The target is a bacterial type IV Mrr restriction endonuclease domain-containing protein, possibly just one domain of it: MVVHAAKAIRQHHPKMCLTLDIQDAPGDPVPPFINGHRPDIRGWSIGACFCALIAEAKTDGDIDNNHTRSQVDAYLRYLDTIKSGIGIFILAVNGEAADTARGLLKFHCRAQVSSCLQVEVFDGLDFWALGPLGGELWRLS

The starting design is a 76-residue helical minibinder: MSQYEKILEKAKEILDKIKNVSPELRKQLEELYKESKNDIKFARMFGNLIEFAVDDEELREMAKELLKEVEKEEKQ

Backbone model:
């Protein structure tokens, strides 16, 4: 659920400003299209540098497919263009789908994870970051 | 007119054209514009925030142009 993931993101990143792609938020702007896809959640924070966040919520049956791979590629390409800042991509799933999400992200993130581009999984309880070259997930506190 | 003054003029033009954004986003953009008068890095943050957060293709293109000018100024 996009709203549930957004609540977790606000707790994990308390200074992040979020916009959500939900039908029941009248008057709120929705996230813009990014490389042909509209993300479920867009966030930013302003501090010592600009930080941009894109998150996509997926159900168990909707992770391992070409549409999700296209979305992940589109969002990572965009976040990689942010100069003098940090990009964060989060794939939000339920706990049973966490292994599937990790497998998909390891495949797509092998060459793209860097010091300025962070890739994470939210498994319904905790946030986990992928290491360089799509290595092990590290729990974020 | 200096390159830096042109950057500030473009940022002001963008700020004056913005419609339909949250009060919080507008406040952040106004603060970045104000701070950009003292340090060009805030003009970069301003352009990044417009391009990322504002769903208006004209303004996003103007922000891309602004960011190109900022990059030129920073490379001197």
């Amino acid at each position: 659920m996009v709203v549930h993931a957004a609540k977790a993101i606000r707790q994990h990143h308390p200074k992040m400003c979020l916009t959500l792609d939900i039908q029941d938020a009248p008057g709120d702007p929705v996230p813009p299209f990014i490389n042909g896809h509209r993300p479920d959640i867009r966030g930013w924070s302003i501090g010592a540098c600009f930080c941009a966040l894109i998150a996509e919520a997926k159900t168990d049956g909707d992770i391992d497919n070409n549409h999700t791979r296209s979305q992940v590629d589109a969002y990572l390409r965009y976040l990689d263009t942010i100069k003098s800042g940090i990009g964060i991509f989060i794939l939000a799933v339920n706990g049973e789908a966490a292994d599937t999400a990790r497998g998909l992200l390891k495949f797509h993130c092998r060459a793209q994870v860097s010091s300025c581009l962070q890739v994470e999984v939210f498994d319904g309880l905790d946030f986990w970051a992928l290491g360089p070259l799509g290595g092990e997930l590290w729990r974020l506190s | 007119m200096s390159q830096y003054e042109k950057i500030l003029e473009k940022a002001k033009e963008i700020l004056d054209k913005i419609k339909n954004v949250s009060p919080e986003l507008r406040k952040q953009l106004e603060e970045l514009y104000k701070e950009s008068k003292n340090d060009i890095k805030f003009a970069r943050m301003f352009g990044n925030l417009i391009e990322f957060a504002v769903d208006d293709e004209e303004l996003r293109e103007m922000a891309k142009e602004l960011l190109k000018e900022v990059e030129k100024e920073e490379k001197q």

The site is a patch of target strands bearing Arg42, Trp44, Ile46 and Phe50, bordered by helical Tyr78 and loops carrying Pro32, Arg38 and Lys83. Binder helix 3 lies across it, flanked by contacts from helices 2 and 4. Every structure and outcome here is computed, not measured. All substitutions are in the binder.

## Candidate 1: Leu25→Phe/Arg44→Met

Leu25, in helix 2, rests against target Trp44, while Arg44, in helix 3, grazes target Lys83 and Ser84. The bottom line on this pair is essentially unchanged predicted binding, so the starting design remains the current lead. Both replacements reproduce the old contacts, apparently adding nothing useful.

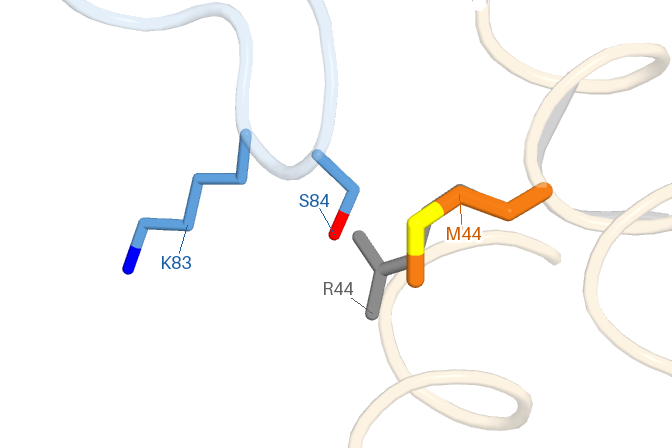
Arg44→Met beside target Lys83 and Ser84, with the old side chain gray, the new one orange and target residues blue. Here and below, any dashes link polar atoms that lie close in one sampled model; the description keeps to bonds found in a majority of the models.

## Candidate 2: Ala53→Tyr

Ala53, in helix 3, touches target Trp44 and makes a backbone hydrogen bond to target Arg42. With tyrosine here, the binder is expected to underperform the current lead, and the change is dropped. The variant cannot be placed reliably. Probably a ring does not fit where the helix approaches the target so closely.

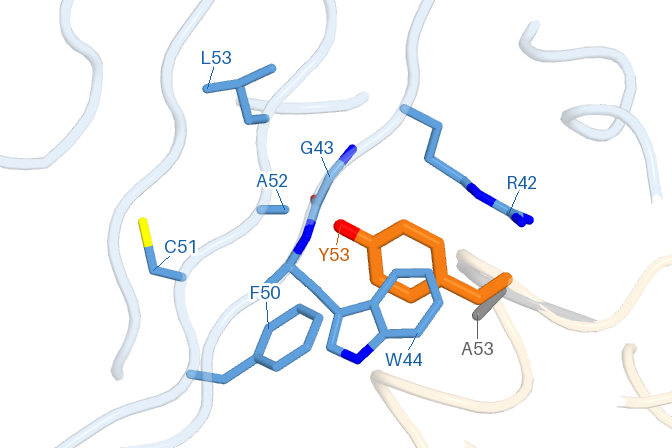
Ala53→Tyr overlaid on the earlier design's pose, near target Arg42, Trp44 and Phe50.

## Candidate 3: Glu71→Gln

Glu71, in helix 4, has no consistent partner on the target. The predicted effect of the amide on binding is neutral, and glutamate stays. Gln71 just brushes target Lys83, seemingly too lightly to matter.

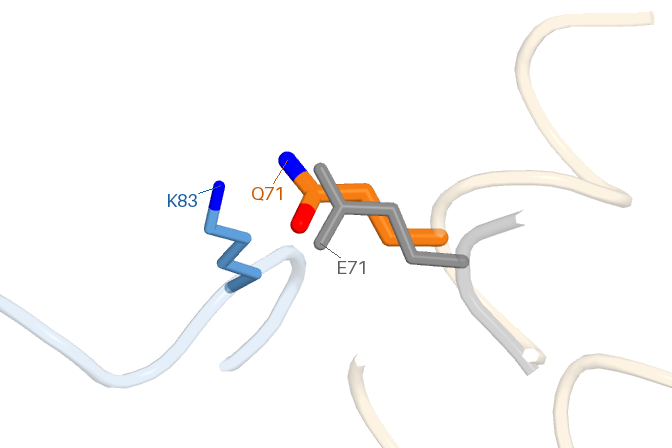
Glu71→Gln beside target Lys83.

## Candidate 4: Asn48→Gln

Asn48, in helix 3, lies against target Phe50. The upshot of lengthening it is greatly improved predicted binding, and this becomes the current lead. Gln48 keeps the Phe50 contact and adds a hydrogen bond to the backbone of target Lys83. One extra methylene probably brings the amide within reach of that loop.

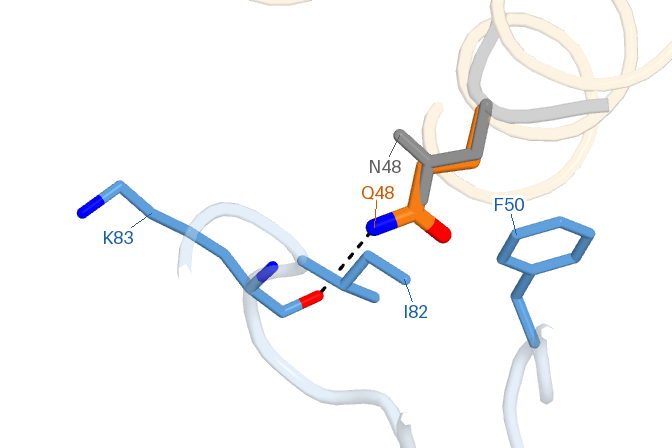
Asn48→Gln with target Phe50, Ile82 and Lys83.

## Candidate 5: Gln28→Arg/Leu32→Val/Met45→Gln/Glu51→Tyr

In helix 2, Gln28 hydrogen-bonds to target Trp44 and Leu32 meets target Ile46. In helix 3, Met45 touches target Cys49 and Glu51 skims target Tyr78. Carrying all four substitutions, the binder is expected to fall far behind the current lead, and they are discarded. No dependable pose emerges. Disturbing a hydrogen bond and two hydrophobic contacts together may be too much, but no single cause can be identified.

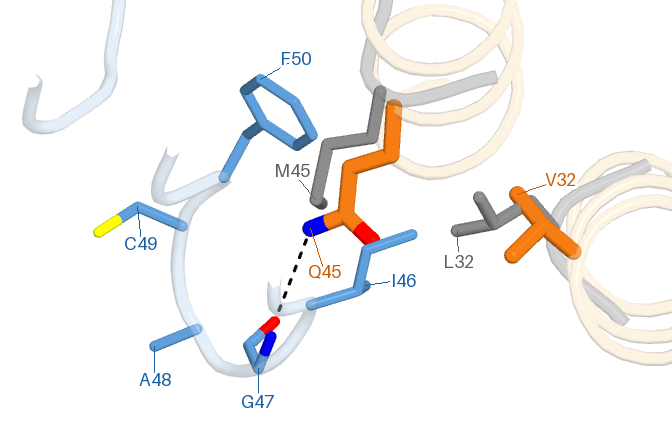
Met45→Gln and Leu32→Val with target Ile46, Cys49 and Phe50.

## Candidate 6: Pro23→Ala/Glu24→Leu/Phe42→Lys/Glu71→Asp

Pro23 and Glu24 in helix 2 and Phe42 in helix 3 make no regular target contact, and Glu71 now grazes target Lys83. The computed verdict on binding is favorable, and all four enter the current lead.

Asp71 forms a salt bridge with target Lys83, Leu24 reaches target Cys17, and Lys42 brushes target Gly47, while Ala23 stays clear. Binder Arg44 shifts from target Ser84 to Lys83. The charge pair and added hydrophobic contact are both plausible contributors, though neither is tested alone.

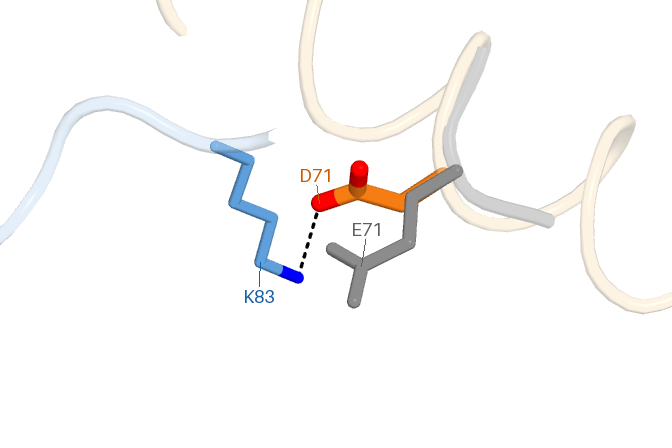
Glu71→Asp beside target Lys83.

## Candidate 7: Leu24→Tyr/Leu49→Val

Leu24 touches target Cys17, and Leu49, in helix 3, sits against target Trp44 and Phe50. The net result is much poorer predicted binding, so both leucines stay. Tyr24 reaches Trp44 as well as Cys17, Val49 trades Trp44 for target Ile46, and binder Gln28 loses its hydrogen bond to Trp44. Either the shorter valine or the incoming ring could be unsettling the fit around that tryptophan.

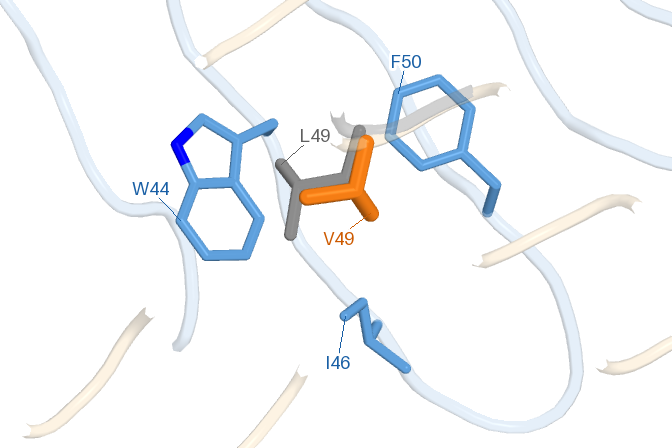
Leu49→Val with target Trp44, Ile46 and Phe50.

## Candidate 8: Ile50→Val/Glu51→Asp

Both positions are in helix 3, where Ile50 has no steady target contact and Glu51 only skims target Tyr78. With this pair included, the binder is predicted to outbind the current lead, and it takes over. Asp51 hydrogen-bonds to Tyr78, while Val50 remains off the interface. The shorter acid may position its carboxylate better for the tyrosine hydroxyl, although an indirect contribution from valine cannot be excluded.

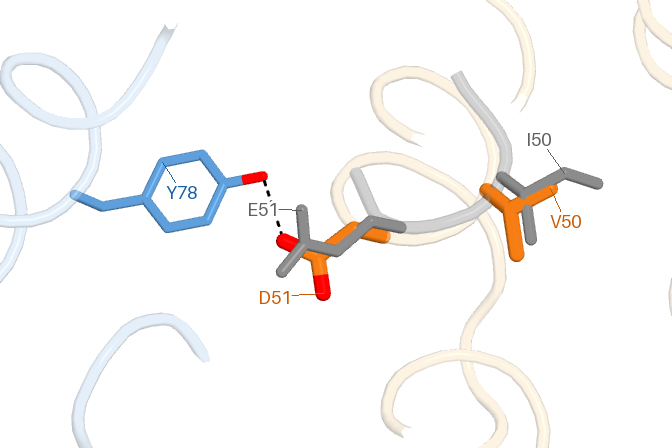
Glu51→Asp and Ile50→Val with target Tyr78.

## Candidate 9: Phe52→Gln/Val54→Leu

Phe52, in helix 3, nestles among target Ile34, Arg42, Trp44, Phe50, Ala52, Ile54 and Tyr78. Val54, in the following loop, grazes target Pro32. The modelled effect on binding is strongly unfavorable, and the pair is dropped.

Gln52 hydrogen-bonds to target Arg42 and Tyr78 and the backbones of target Gly43 and Leu53, but loses Ile34, Trp44 and Ile54. Leu54 still only grazes Pro32, and binder Arg60 comes close to the like-charged target Arg42. The new polar bonds probably cannot repay the lost hydrophobic burial.

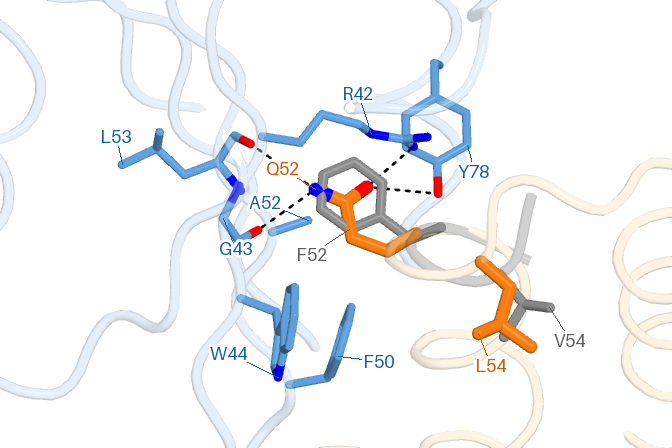
Phe52→Gln and Val54→Leu with target Arg42, Trp44, Phe50 and Tyr78.

## Candidate 10: Gln48→Trp/Val54→Phe/Asp55→Tyr/Arg60→Trp

Gln48 bonds to the target's Lys83 backbone, and Val54 lightly touches target Pro32. Loop residue Asp55 meets Pro32 and forms a salt bridge with target Arg38, while Arg60, in helix 4, bonds to the target's Phe33 backbone. The bottom line on these four aromatics is far weaker predicted binding, and none is kept.

Trp48 lies against target Phe50 and Ile82, Tyr55 against Pro32 and Phe33, and Phe54 gains nothing. Trp60 disengages. Both backbone hydrogen bonds disappear, as do the salt bridges from Asp55 and Asp71, suggesting that bulk is a poor exchange for these polar links.

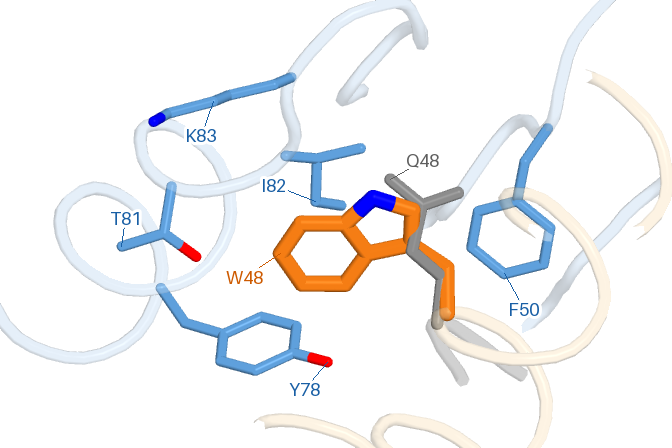
Gln48→Trp with target Phe50, Ile82 and Lys83.

## Candidate 11: Val21→Pro/Met45→Gln/Phe52→Asn/Arg60→Phe

Loop residue Val21 has no regular target partner. Met45 touches target Ala48 and Cys49, Phe52 fills its pocket, and Arg60 bonds to the target's Phe33 backbone. With these substitutions, the binder is expected to trail the current lead badly, and they are set aside. Its position on the target is uncertain, so contacts cannot explain the result, though losing the buried ring is a reasonable suspect.

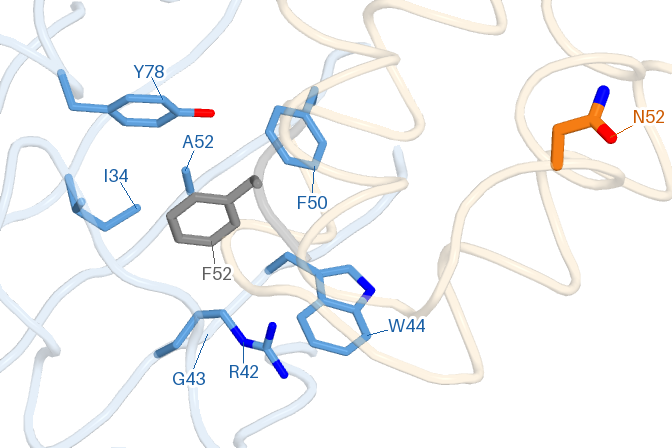
Phe52→Asn overlaid on the earlier design's pose, among target Ile34, Arg42, Trp44, Phe50 and Tyr78.

## Candidate 12: Gln48→Arg

Gln48 lies against target Phe50 and bonds to the target's Lys83 backbone. For arginine, the predicted effect on binding is unfavorable, so glutamine stays. Arg48 keeps Phe50 but bonds to the backbone of target Thr81 instead, and binder Arg44 and Asp71 both lose Lys83. Extra length and a positive charge near that lysine may disrupt the arrangement. Of the residues tried here, only glutamine makes the Lys83 backbone bond.

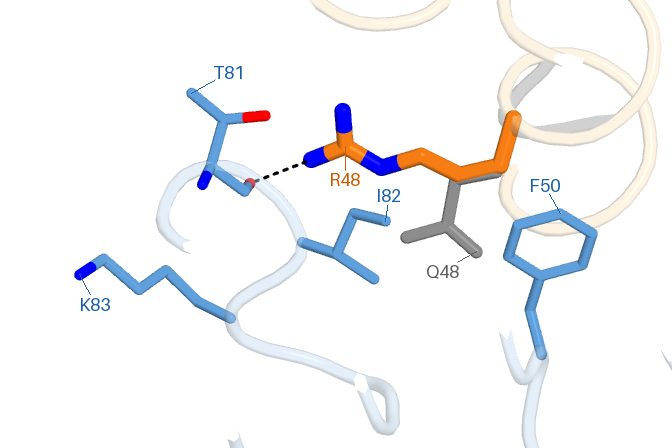
Gln48→Arg with target Phe50, Thr81 and Lys83.

## Candidate 13: Leu32→Phe/Met45→Val/Ala53→Asp/Asp71→Gln

Leu32 meets target Ile46, Met45 touches target Ala48 and Cys49, Ala53 sits against target Trp44, and Asp71 pairs with target Lys83. The upshot is a large loss in predicted binding, and the current lead stands.

Phe32 and Val45 both contact Ile46, and Gln71 gives up the salt bridge. Asp53 hydrogen-bonds to Trp44, but its backbone bond to target Arg42 is absent, and binder Gln28 loses its bond to Trp44. Like the tyrosine result, this suggests little room at binder position 53, though the other changes may share the blame.

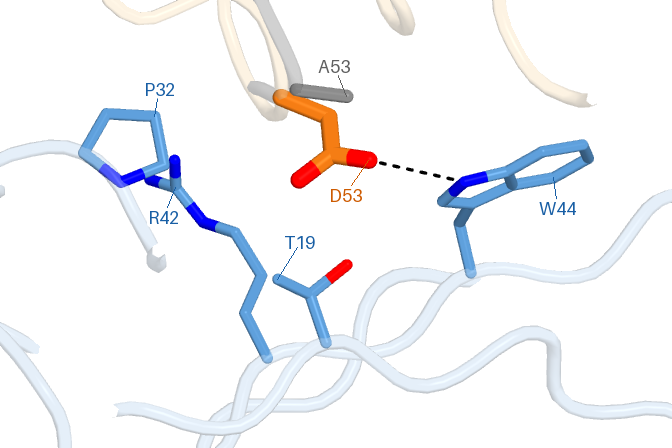
Ala53→Asp with target Pro32, Arg42 and Trp44.

## Candidate 14: Asn20→Ser/Ser22→Tyr/Gln28→Tyr/Phe52→Asn

In the loop before helix 2, Asn20 makes no steady contact and Ser22 brushes target Asp28. Gln28 bonds to target Trp44, and Phe52 occupies the pocket. Thus modified, the binder is predicted to fall well short of the current lead, and nothing carries forward.

Ser20 stays clear, Tyr22 reaches target Pro29, and Tyr28 touches Trp44 without the hydrogen bond. Asn52 bonds to target Arg42 and Tyr78 but leaves much of the pocket's hydrophobic lining untouched, probably a major cost.

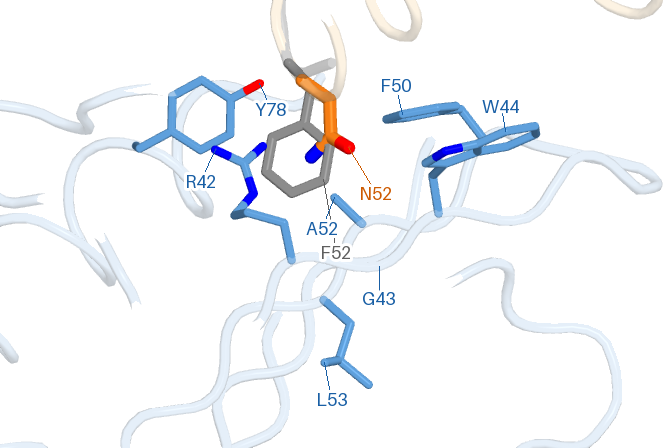
Phe52→Asn with target Arg42, Trp44, Phe50 and Tyr78.

## Candidate 15: Asp51→Asn/Phe52→Tyr

Asp51 hydrogen-bonds to target Tyr78, next to the buried Phe52. The computed verdict on binding is strongly unfavorable, and both are rejected. Asn51 merely grazes Tyr78. Tyr52 bonds to the backbones of target Gly43 and Leu53 but loses target Ile34 and Ile54, and binder Arg60 loses its bond to target Phe33. The hydroxyl may shift the ring, but its effect cannot be separated from removing the neighboring carboxylate.

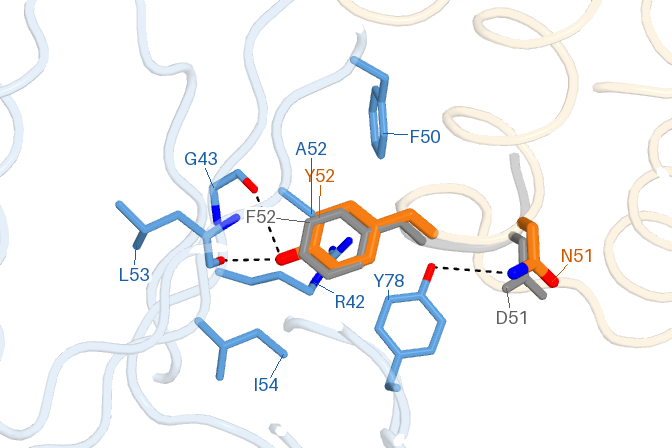
Phe52→Tyr and Asp51→Asn with target Gly43, Leu53, Ile54 and Tyr78.

## Candidate 16: Phe52→Met

Phe52 spans the pocket from target Ile34 and Ile54 to Trp44 and Tyr78. The bottom line on methionine is poorer predicted binding, so phenylalanine stays. Met52 retains target Arg42, Phe50, Ala52 and Tyr78 but loses Ile34, Trp44 and Ile54. As a lone substitution, it suggests that hydrophobicity is not enough and the ring's shape matters. Every replacement with a defined pose loses both target isoleucines.

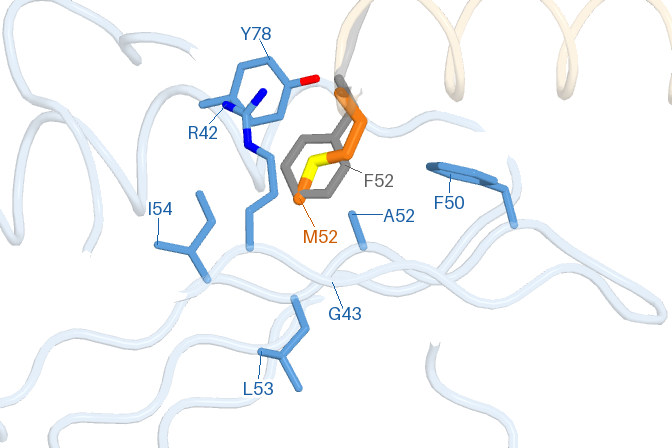
Phe52→Met with target Arg42, Phe50, Ile54 and Tyr78.

## The final design and the target's preferences

The best design overall is candidate 8, carrying Pro23→Ala/Glu24→Leu/Phe42→Lys/Asn48→Gln/Ile50→Val/Glu51→Asp/Glu71→Asp: MSQYEKILEKAKEILDKIKNVSALLRKQLEELYKESKNDIKKARMFGQLVDFAVDDEELREMAKELLKEVDKEEKQ

It is predicted to bind far better than the starting design, with a confidently modelled interface, although binder Lys75 sits near the like-charged target Lys83.

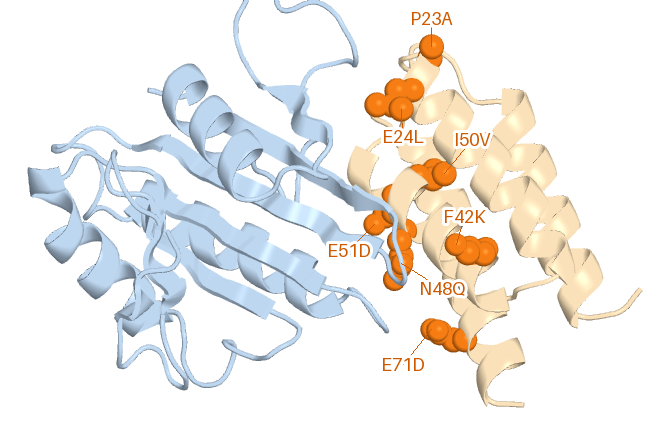
The final complex, with the target pale blue, the binder pale orange and side chains that differ from the start as orange spheres.

The predictions favor a hydrophobic center on binder helix 3: phenylalanine at 52 filling the pocket, leucine at 49 against target Trp44 and Phe50, and a small alanine at 53. Binder Leu25, Leu32 and Met45 extend this surface, though their individual importance is untested.

Around that center, they favor polar side chains of the right length, most clearly binder Gln48 reaching the target's Lys83 backbone. With less direct evidence, they also favor binder Asp51 at target Tyr78, Asp71 at Lys83, Asp55 at Arg38, Gln28 at Trp44 and Arg60 at the Phe33 backbone. They argue against polar or flexible replacements at binder position 52, bulk at 53, arginine at 48, and wholesale exchange of the rim's hydrogen bonds and salt bridges for aromatic rings.